Engineer: The target is the ribosomal subunit interface protein from Marinobacterium.

Target sequence: MITAVMFRHGIENPEAMERIRSRLQRLESRSERIRRVDVVLDKVSYAGEPSLNYQCHISFRGTEKRDLDIYADKRQADMAIDDAFDRLNTALKSGLIRRMRKRR

Starting nanobody: QVQLVESGGGLVQTGDSLRLSCAASGRTSSIYYMGWFRQAPGKERELVAAIRWSGGSPYYADFAKGRFTISRDNAKNMLYLRMSSLKPEDTAVYYCAAYALRPVGGDSSVNFYWGQGTQVTVSS

The two are predicted to dock like this:
């Protein structure tokens, strides 16, 4: 599994780095059907909003042309990371079920 | 680009002290953060202690507070973990880790580097 982790707008911090690393390690240990996972943590703002959000984007590239893009926006970086990876895991489970049905 | 080599593990008794060392080599100027992790058989790898390479207060996991001390020598590219009051539950492979930053068009790419691990065994 190839991985790339990117921080945008100067928000890198050790806790976020380790949280992403741990999630990627768990993801790799579960499946050989993963070609590439890119994780981008960004700090975003919306028009009319006084507070900033953290956005975690996961770009998942699987075998057999299974590609997913997950965007999670949260007030805290750890919440954005967890939400993005939890949604990816849910989507991978659903995709596996669809593949099994399609083969039958 | 960054190589990490741990040393100082071994077999000790409950209550003993031990100092682990980690030598960093290669493109060490890019190191942002270094830490110690441990993994016991059948468990996930867990953070023990970590320190920002540019300085600042170390982070410690709850089980390490008051017993373990992380320190660095930037001139020698060395990271240390002094462990005291060791308990059998501290038995694990201890890993040195480095988090390096690389600028990419105003953003930062993160690379994770690991050492081979050093075994610490604490007998009762």
């Amino acid at each position: 599994m190839i991985t790339a982790v990117m921080f945008r707008h100067g928000i890198e911090n050790p806790e976020a780095m380790e949280r992403i690393r741990s999630r990627l390690q768990r993801l790799e240990s579960r499946s050989e059907r993963i070609r590439r996972v890119d994780v981008v943590l960004d700090k975003v703002s919306y028009a009319g909003e006084p507070s900033l959000n953290y956005q975690c984007h996961i770009s998942f590239r699987g075998t057999e042309k299974r590609d997913l893009d997950i965007y999670a926006d949260k007030r805290q970086a750890d919440m954005a990371i967890d939400d993005a990876f939890d949604r990816l895991n849910t989507a991978l489970k659903s995709g596996l079920i669809r593949r099994m049905r399609k083969r039958r | 680009q960054v190589q990490l080599v741990e040393s100082g593990g071994g077999l000790v008794q409950t209550g003993d002290s031990l100092r682990l060392s980690c030598a960093a080599s290669g493109r060490t100027s890019s190191i942002y953060y270094m830490g110690w992790f441990r993994q016991a058989p059948g468990k996930e790898r867990e953070l023990v202690a970590a320190i920002r390479w540019s300085g600042g207060s170390p982070y410690y996991a709850d089980f390490a507070k008051g017993r373990f001390t992380i320190s660095r020598d930037n001139a020698k590219n060395m990271l240390y973990l002094r462990m005291s009051s060791l308990k059998p539950e501290d038995t694990a492979v201890y890993y040195c880790a480095a988090y390096a930053l690389r600028p990419v068009g105003g953003d930062s790419s993160v690379n994770f580097y690991w050492g081979q691990g050093t075994q610490v065994t604490v007998s009762s």

Analyst: All the structures and binding outcomes here are computed predictions, not measurements.

Engineer: With each chain numbered sequentially, the first variant is D107E+F112W, both in the binder's CDR3. What do those residues touch, and how does it fare?

Analyst: D107 lies against target M6 and R8 and forms a salt bridge with R8, while F112 rests on target V5, M17 and R21. The variant scores below the starting design, which remains the current lead. It has no reliable predicted placement, so its contacts are unknown. Both edits keep the general chemistry but add size, which may spoil a close fit, though neither can be blamed individually.

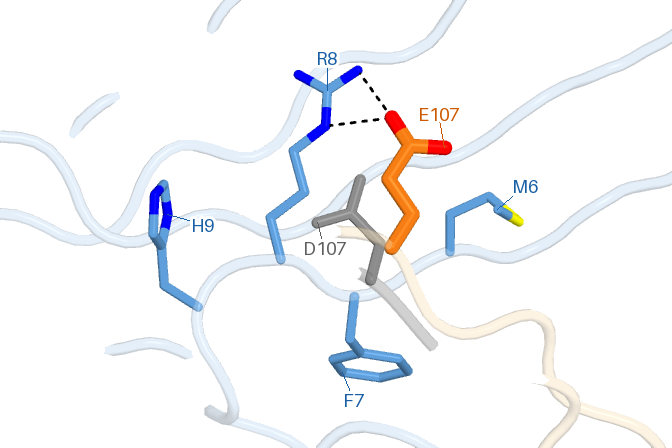
D107E beside target M6, F7, R8 and H9, with the old side chain gray, the new one orange and target residues blue. In every panel, a dashed line is a polar contact in that particular model; only those that persist from model to model count as bonds in the text.

Engineer: What about Y99F, also in CDR3?

Analyst: Y99 sits against target M17 and E18 on a helix and hydrogen-bonds to E18. With phenylalanine, the modelled interaction gets much weaker, and no dependable bound arrangement emerges. The edit removes only the hydroxyl, so the bond to E18 is the likely loss.

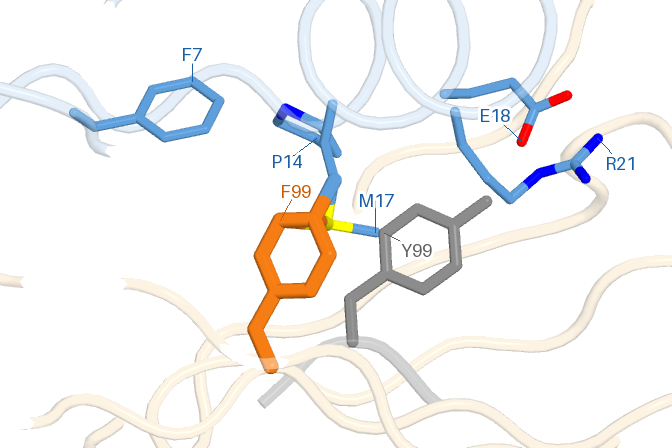
Y99F with target F7, P14, M17, E18 and R21.

Engineer: In CDR1, Y33 rests on target P14. What happens with Y33R?

Analyst: That variant is expected to be a far weaker binder, and its position on the target is uncertain. Aromatic rings often stack well on proline, and a flexible, charged arginine is probably a poor substitute.

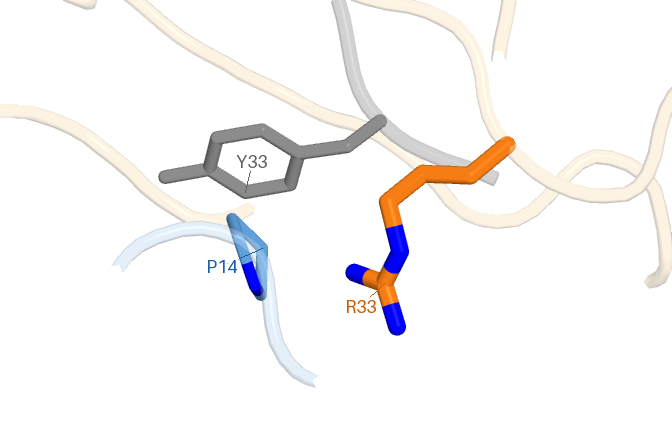
Y33R next to target P14.

Engineer: How does Y32N+Y99I do?

Analyst: Y32, in CDR1, contacts target M17, and Y99 has its packing on M17 and E18 and its bond to E18. The pair scores far below the current lead, with no trustworthy pose. Removing both aromatic rings may leave M17 poorly covered, but the effects of the edits cannot be separated here.

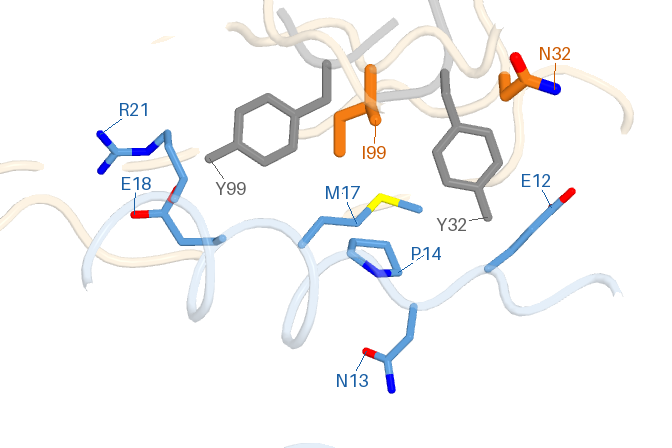
Y32N+Y99I among target E12, N13, P14, M17, E18 and R21.

Engineer: And S30T+P103Y?

Analyst: Neither S30 in CDR1 nor P103 in CDR3 has a consistent contact with the target. This variant scores above the starting design and becomes the current lead, carrying both edits forward. T30 still makes no lasting contact, and Y103 only grazes target E12. Binder Y32 picks up target P14, while binder L101 loses target E12 and binder V104 loses target M6. These contacts do not readily explain the gain. Replacing proline might let CDR3 settle differently, but neither edit is tested alone.

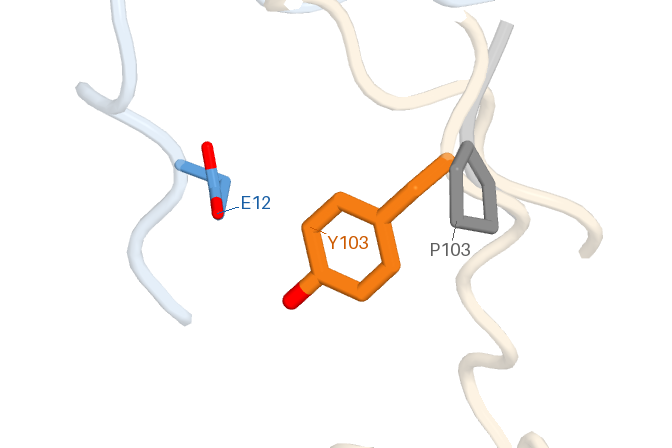
P103Y near target E12.

Engineer: What does V110I do in CDR3?

Analyst: V110 pairs its backbone with that of target V5, on a strand, and its side chain nestles against target V5, F7 and M17. The modelled interaction gets far weaker with isoleucine. No convincing complex is predicted. Both residues are hydrophobic and beta-branched, which suggests that the space between strand and helix has no room for an extra carbon.

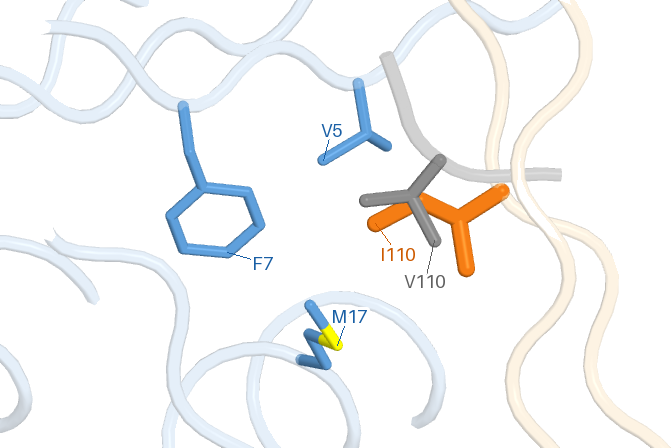
V110I with target V5, F7 and M17.

Engineer: G106, in CDR3, only brushes target H9 and G10. How does G106S compare?

Analyst: It is expected to be a stronger binder, and the edit joins the current lead. S106 packs against H9 and makes a backbone-to-backbone hydrogen bond with G10. Binder D107 gains a hydrogen bond to the backbone of target H9 but loses its packing on target M6. Target E12 regains contact with binder L101 and forms a hydrogen bond with binder Y103. Serine is less flexible than glycine, so it may hold CDR3 in a shape that matches this target loop.

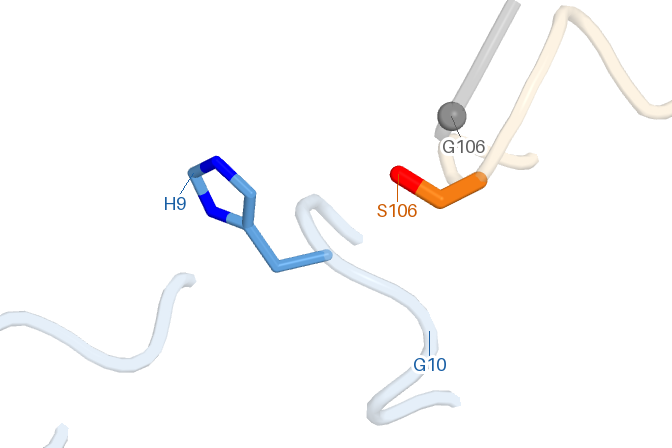
G106S beside target H9 and G10.

Engineer: What does Y99F do in this new background?

Analyst: Here Y99 touches target M17, E18 and R21, and still bonds to E18. The variant scores below the current lead. F99 keeps all that packing and lacks the hydrogen bond, which supports the idea that the hydroxyl itself matters as a donor to the glutamate.

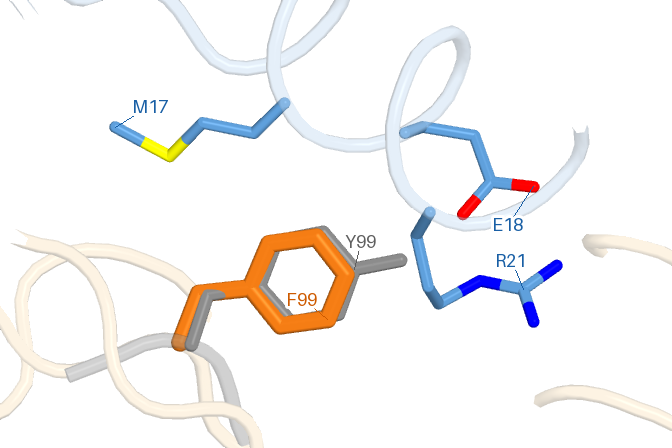
Y99F against target M17, E18 and R21.

Engineer: Next is S109I, in CDR3.

Analyst: S109 makes only glancing contact with target V5 and M6. With isoleucine the modelled interaction gets stronger, so this becomes the current lead. I109 packs against M6, although binder Y103 loses its bond to target E12 and binder S106 its packing on target H9. A hydrophobic side chain plausibly suits the methionine better than a small polar one, and beta branching may favor the extended backbone that runs along the target strand.

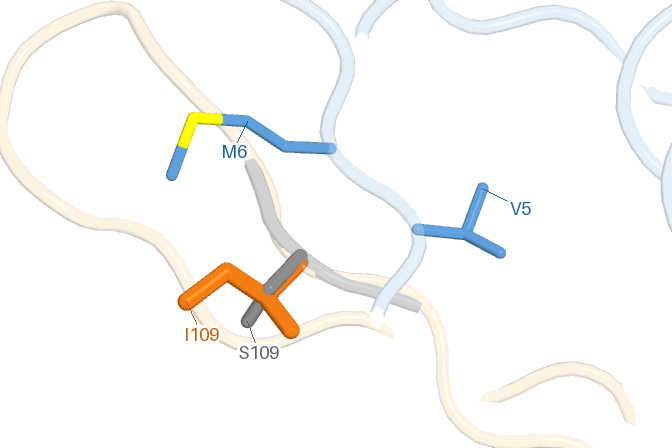
S109I alongside target V5 and M6.

Engineer: With I109 in place, how does Y99F fare?

Analyst: Y99 again contacts target M17, E18 and R21 and bonds to E18. This time the variant scores far below the current lead. F99 retains packing on M17 and E18, but not the R21 contact or the hydrogen bond. Binder Y32 also comes off target P14, and binder L101 and S108 lose their contacts with target E12. The hydroxyl may therefore help position the surrounding interface.

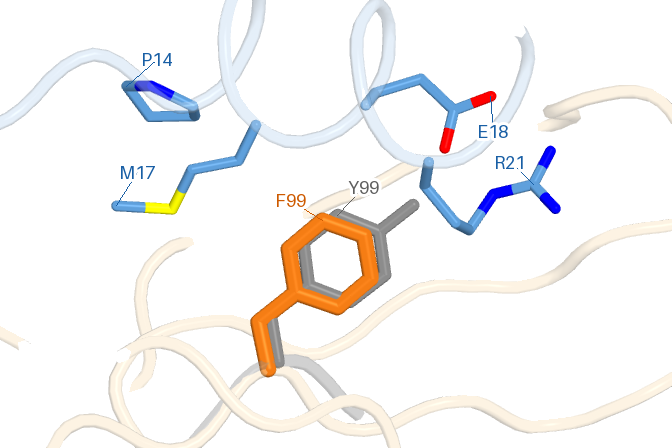
Y99F with target P14, M17, E18 and R21.

Engineer: L101, in CDR3, lies against target E12 and M17. What comes of L101I?

Analyst: A much weaker binder is expected. I101 keeps E12 but loses M17, and R52 in the binder's CDR2 loses target P14. Isoleucine is the same size as leucine but branches closer to the backbone, so the problem is probably shape.

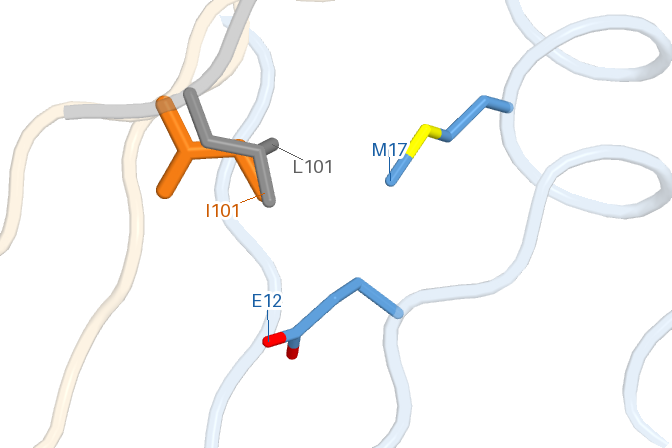
L101I beside target E12 and M17.

Engineer: What about Y99R?

Analyst: It replaces the tyrosine that bonds to target E18 and packs on M17, E18 and R21. The modelled interaction gets far weaker, and the binder cannot be placed with confidence. Arginine could in principle pair with E18, but it lacks the aromatic ring and would bring positive charge near target R21, either of which may count against it.

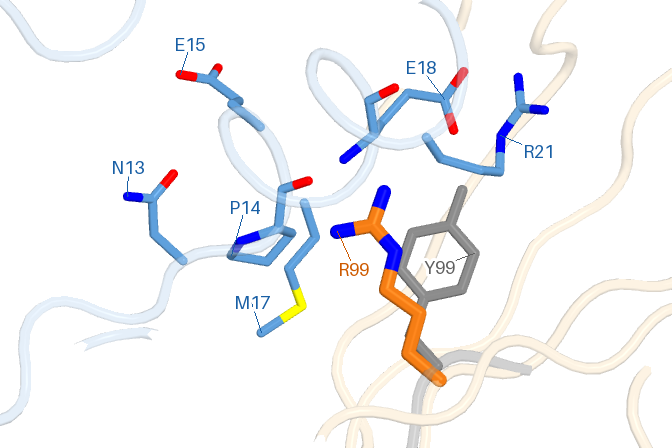
Y99R laid onto the earlier design's pose, with target N13, P14, E15, M17, E18 and R21.

Engineer: And Y99F+L101I together?

Analyst: Both original residues touch target M17, with Y99 also engaging target E18 and R21, and L101 reaching target E12. The combination scores far below the current lead and yields no reliable pose. Each edit is unfavorable alone, and there is no sign that one compensates for the other.

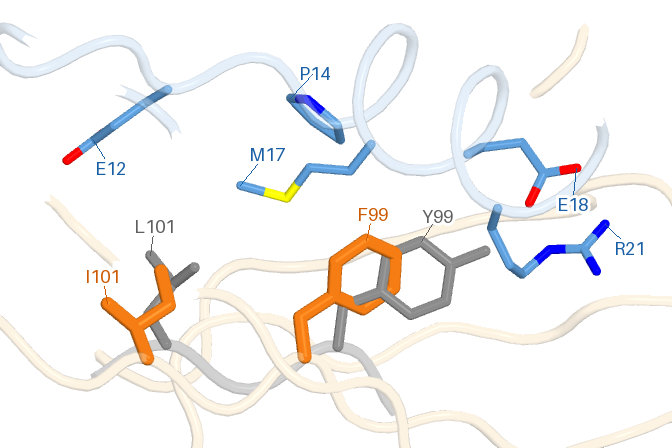
Y99F+L101I among target E12, P14, M17, E18 and R21.

Engineer: How does S57T, in CDR2, compare?

Analyst: S57 has no regular contact with the target. The variant scores about level with the current lead, so the edit is not kept. T57 has no steady partner either, which probably explains why an added methyl group matters so little.

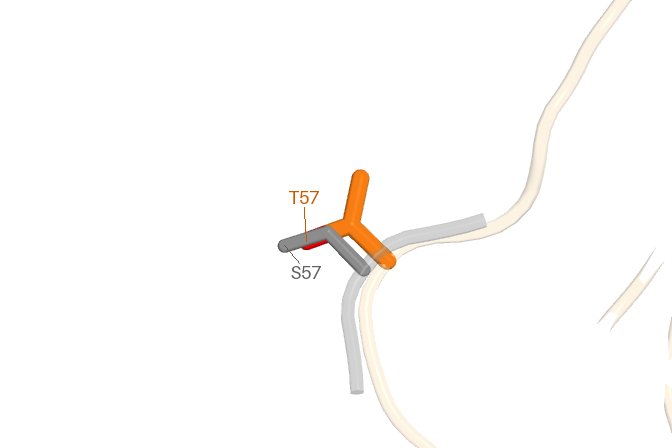
S57T, with no target residue close enough to be drawn.

Engineer: What happens with F112N?

Analyst: In the current lead, F112 rests on target V5 and R21. The variant is expected to be a far weaker binder, and its bound geometry is unresolved. A small polar amide probably cannot replace a ring that covers the valine and the hydrocarbon stretch of the arginine.

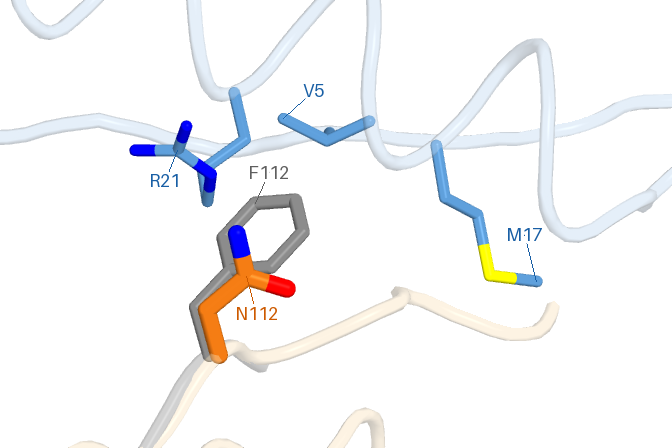
F112N laid onto the earlier design's pose, with target V5, M17 and R21.

Engineer: Binder Y32 now touches target P14 and M17. What does Y32N do by itself?

Analyst: It scores far below the current lead. N32 keeps no consistent contact with the target, and a regained hydrogen bond from binder Y103 to target E12 does not make up for it. Asparagine seems too short and polar to cover this hydrophobic patch.

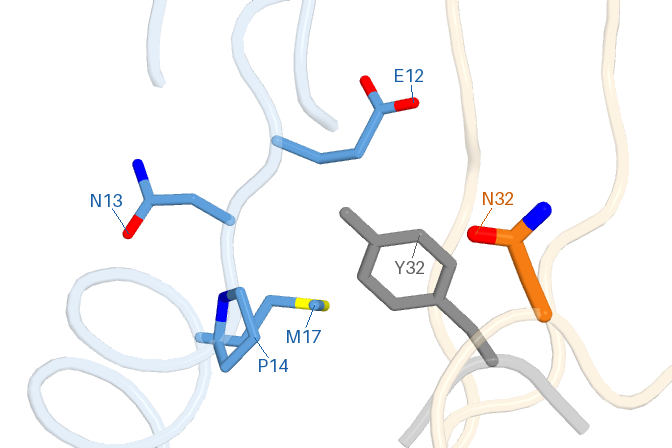
Y32N near target E12, N13, P14 and M17.

Engineer: And Y32F, starting from the same contacts with target P14 and M17?

Analyst: The modelled interaction again gets much weaker. F32 stays on M17 but loses P14, so a ring alone appears insufficient. The hydroxyl may help seat it, but Y32 shows no hydrogen bond to the target, and the contacts only partly explain so large a drop.

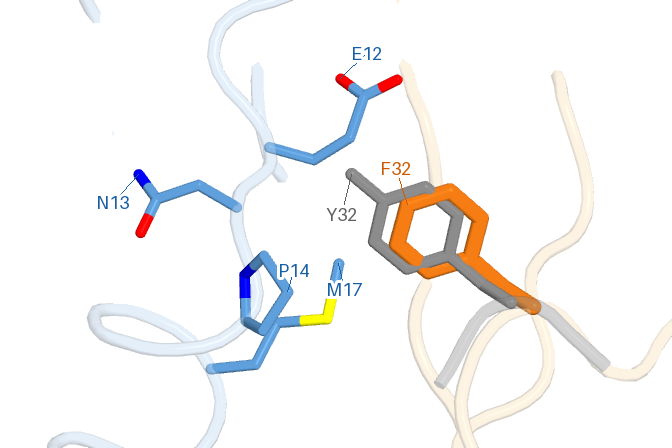
Y32F near target E12, N13, P14 and M17.

Engineer: What about S57T+L101I?

Analyst: S57 has no steady target partner, while L101 touches target E12 and M17. This variant is expected to be a much weaker binder. T57 remains uninvolved, and here I101 keeps M17 and loses E12. Binder R52 again loses target P14, though binder R45 gains packing on target Q25 and binder Y99 a hydrogen bond to target R21. The single edits point to L101I as the cause: isoleucine seems unable to reach both of leucine's partners at once.

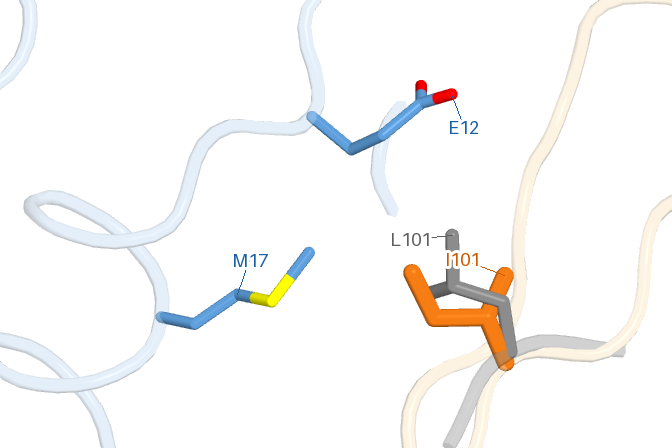
L101I with target E12 and M17.

Engineer: How does S57T+Y99F fare?

Analyst: S57 lacks a regular contact, and Y99 packs on target M17, E18 and R21 with its bond to E18. The pair scores far below the current lead. T57 adds no contact, and F99 keeps the packing without the hydrogen bond. Target E12 also loses its packing with binder L101 and its bond to binder S108. Since S57T alone changes little, the missing hydroxyl is again the likely reason.

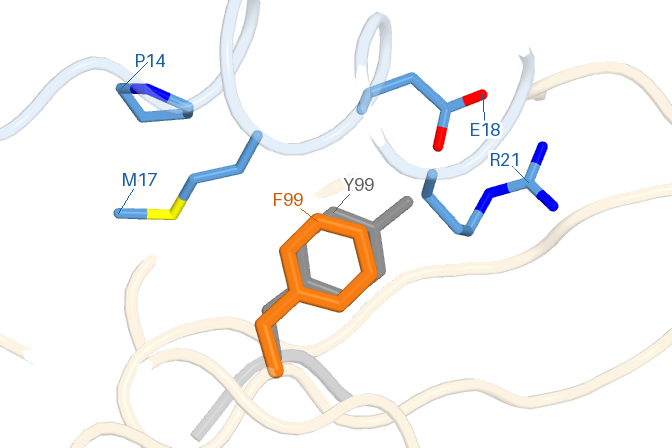
Y99F beside target P14, M17, E18 and R21.

Engineer: Which design is best overall?

Analyst: The one carrying S30T+P103Y+G106S+S109I, which is expected to be a far stronger binder than the starting design and has a confidently predicted interface.

Its sequence: QVQLVESGGGLVQTGDSLRLSCAASGRTSTIYYMGWFRQAPGKERELVAAIRWSGGSPYYADFAKGRFTISRDNAKNMLYLRMSSLKPEDTAVYYCAAYALRYVGSDSIVNFYWGQGTQVTVSS

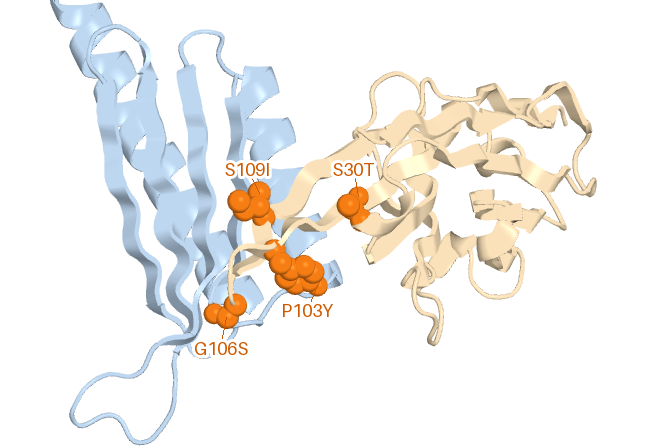
The whole final complex, with the target pale blue, the binder pale orange and the side chains that differ from the start as orange spheres.

Engineer: What does this target want from a binder?

Analyst: The predictions favor a CDR3 that runs along the target's strand and adjoining loop, with backbone hydrogen bonds from binder V110, S108 and S106 to target V5, F7 and G10, respectively. Along that stretch they favor serine over glycine at 106, a hydrophobic isoleucine at 109 against target M6, and a compact valine at 110. The best design also keeps binder D107 paired with target R8 and binder S108 bonded to target E12.

On the target's helix, they favor aromatic packing. Binder Y32 and Y33 cover target P14, Y32 also reaches target M17, and binder F112 spans target V5 and R21. Binder position 99 is best as tyrosine, with its ring on target M17 and its hydroxyl available to target E18, and position 101 as leucine, bridging target E12 and M17. Binder F37, R52 and W114 add contacts, but their importance is untested.

The predictions disfavor trading the rings at 32, 33, 99 or 112 for the polar or charged residues tried, and even modest changes such as Y32F, Y99F, L101I and V110I. They favor keeping that closely fitted core and making gains at positions that start with little or no target contact.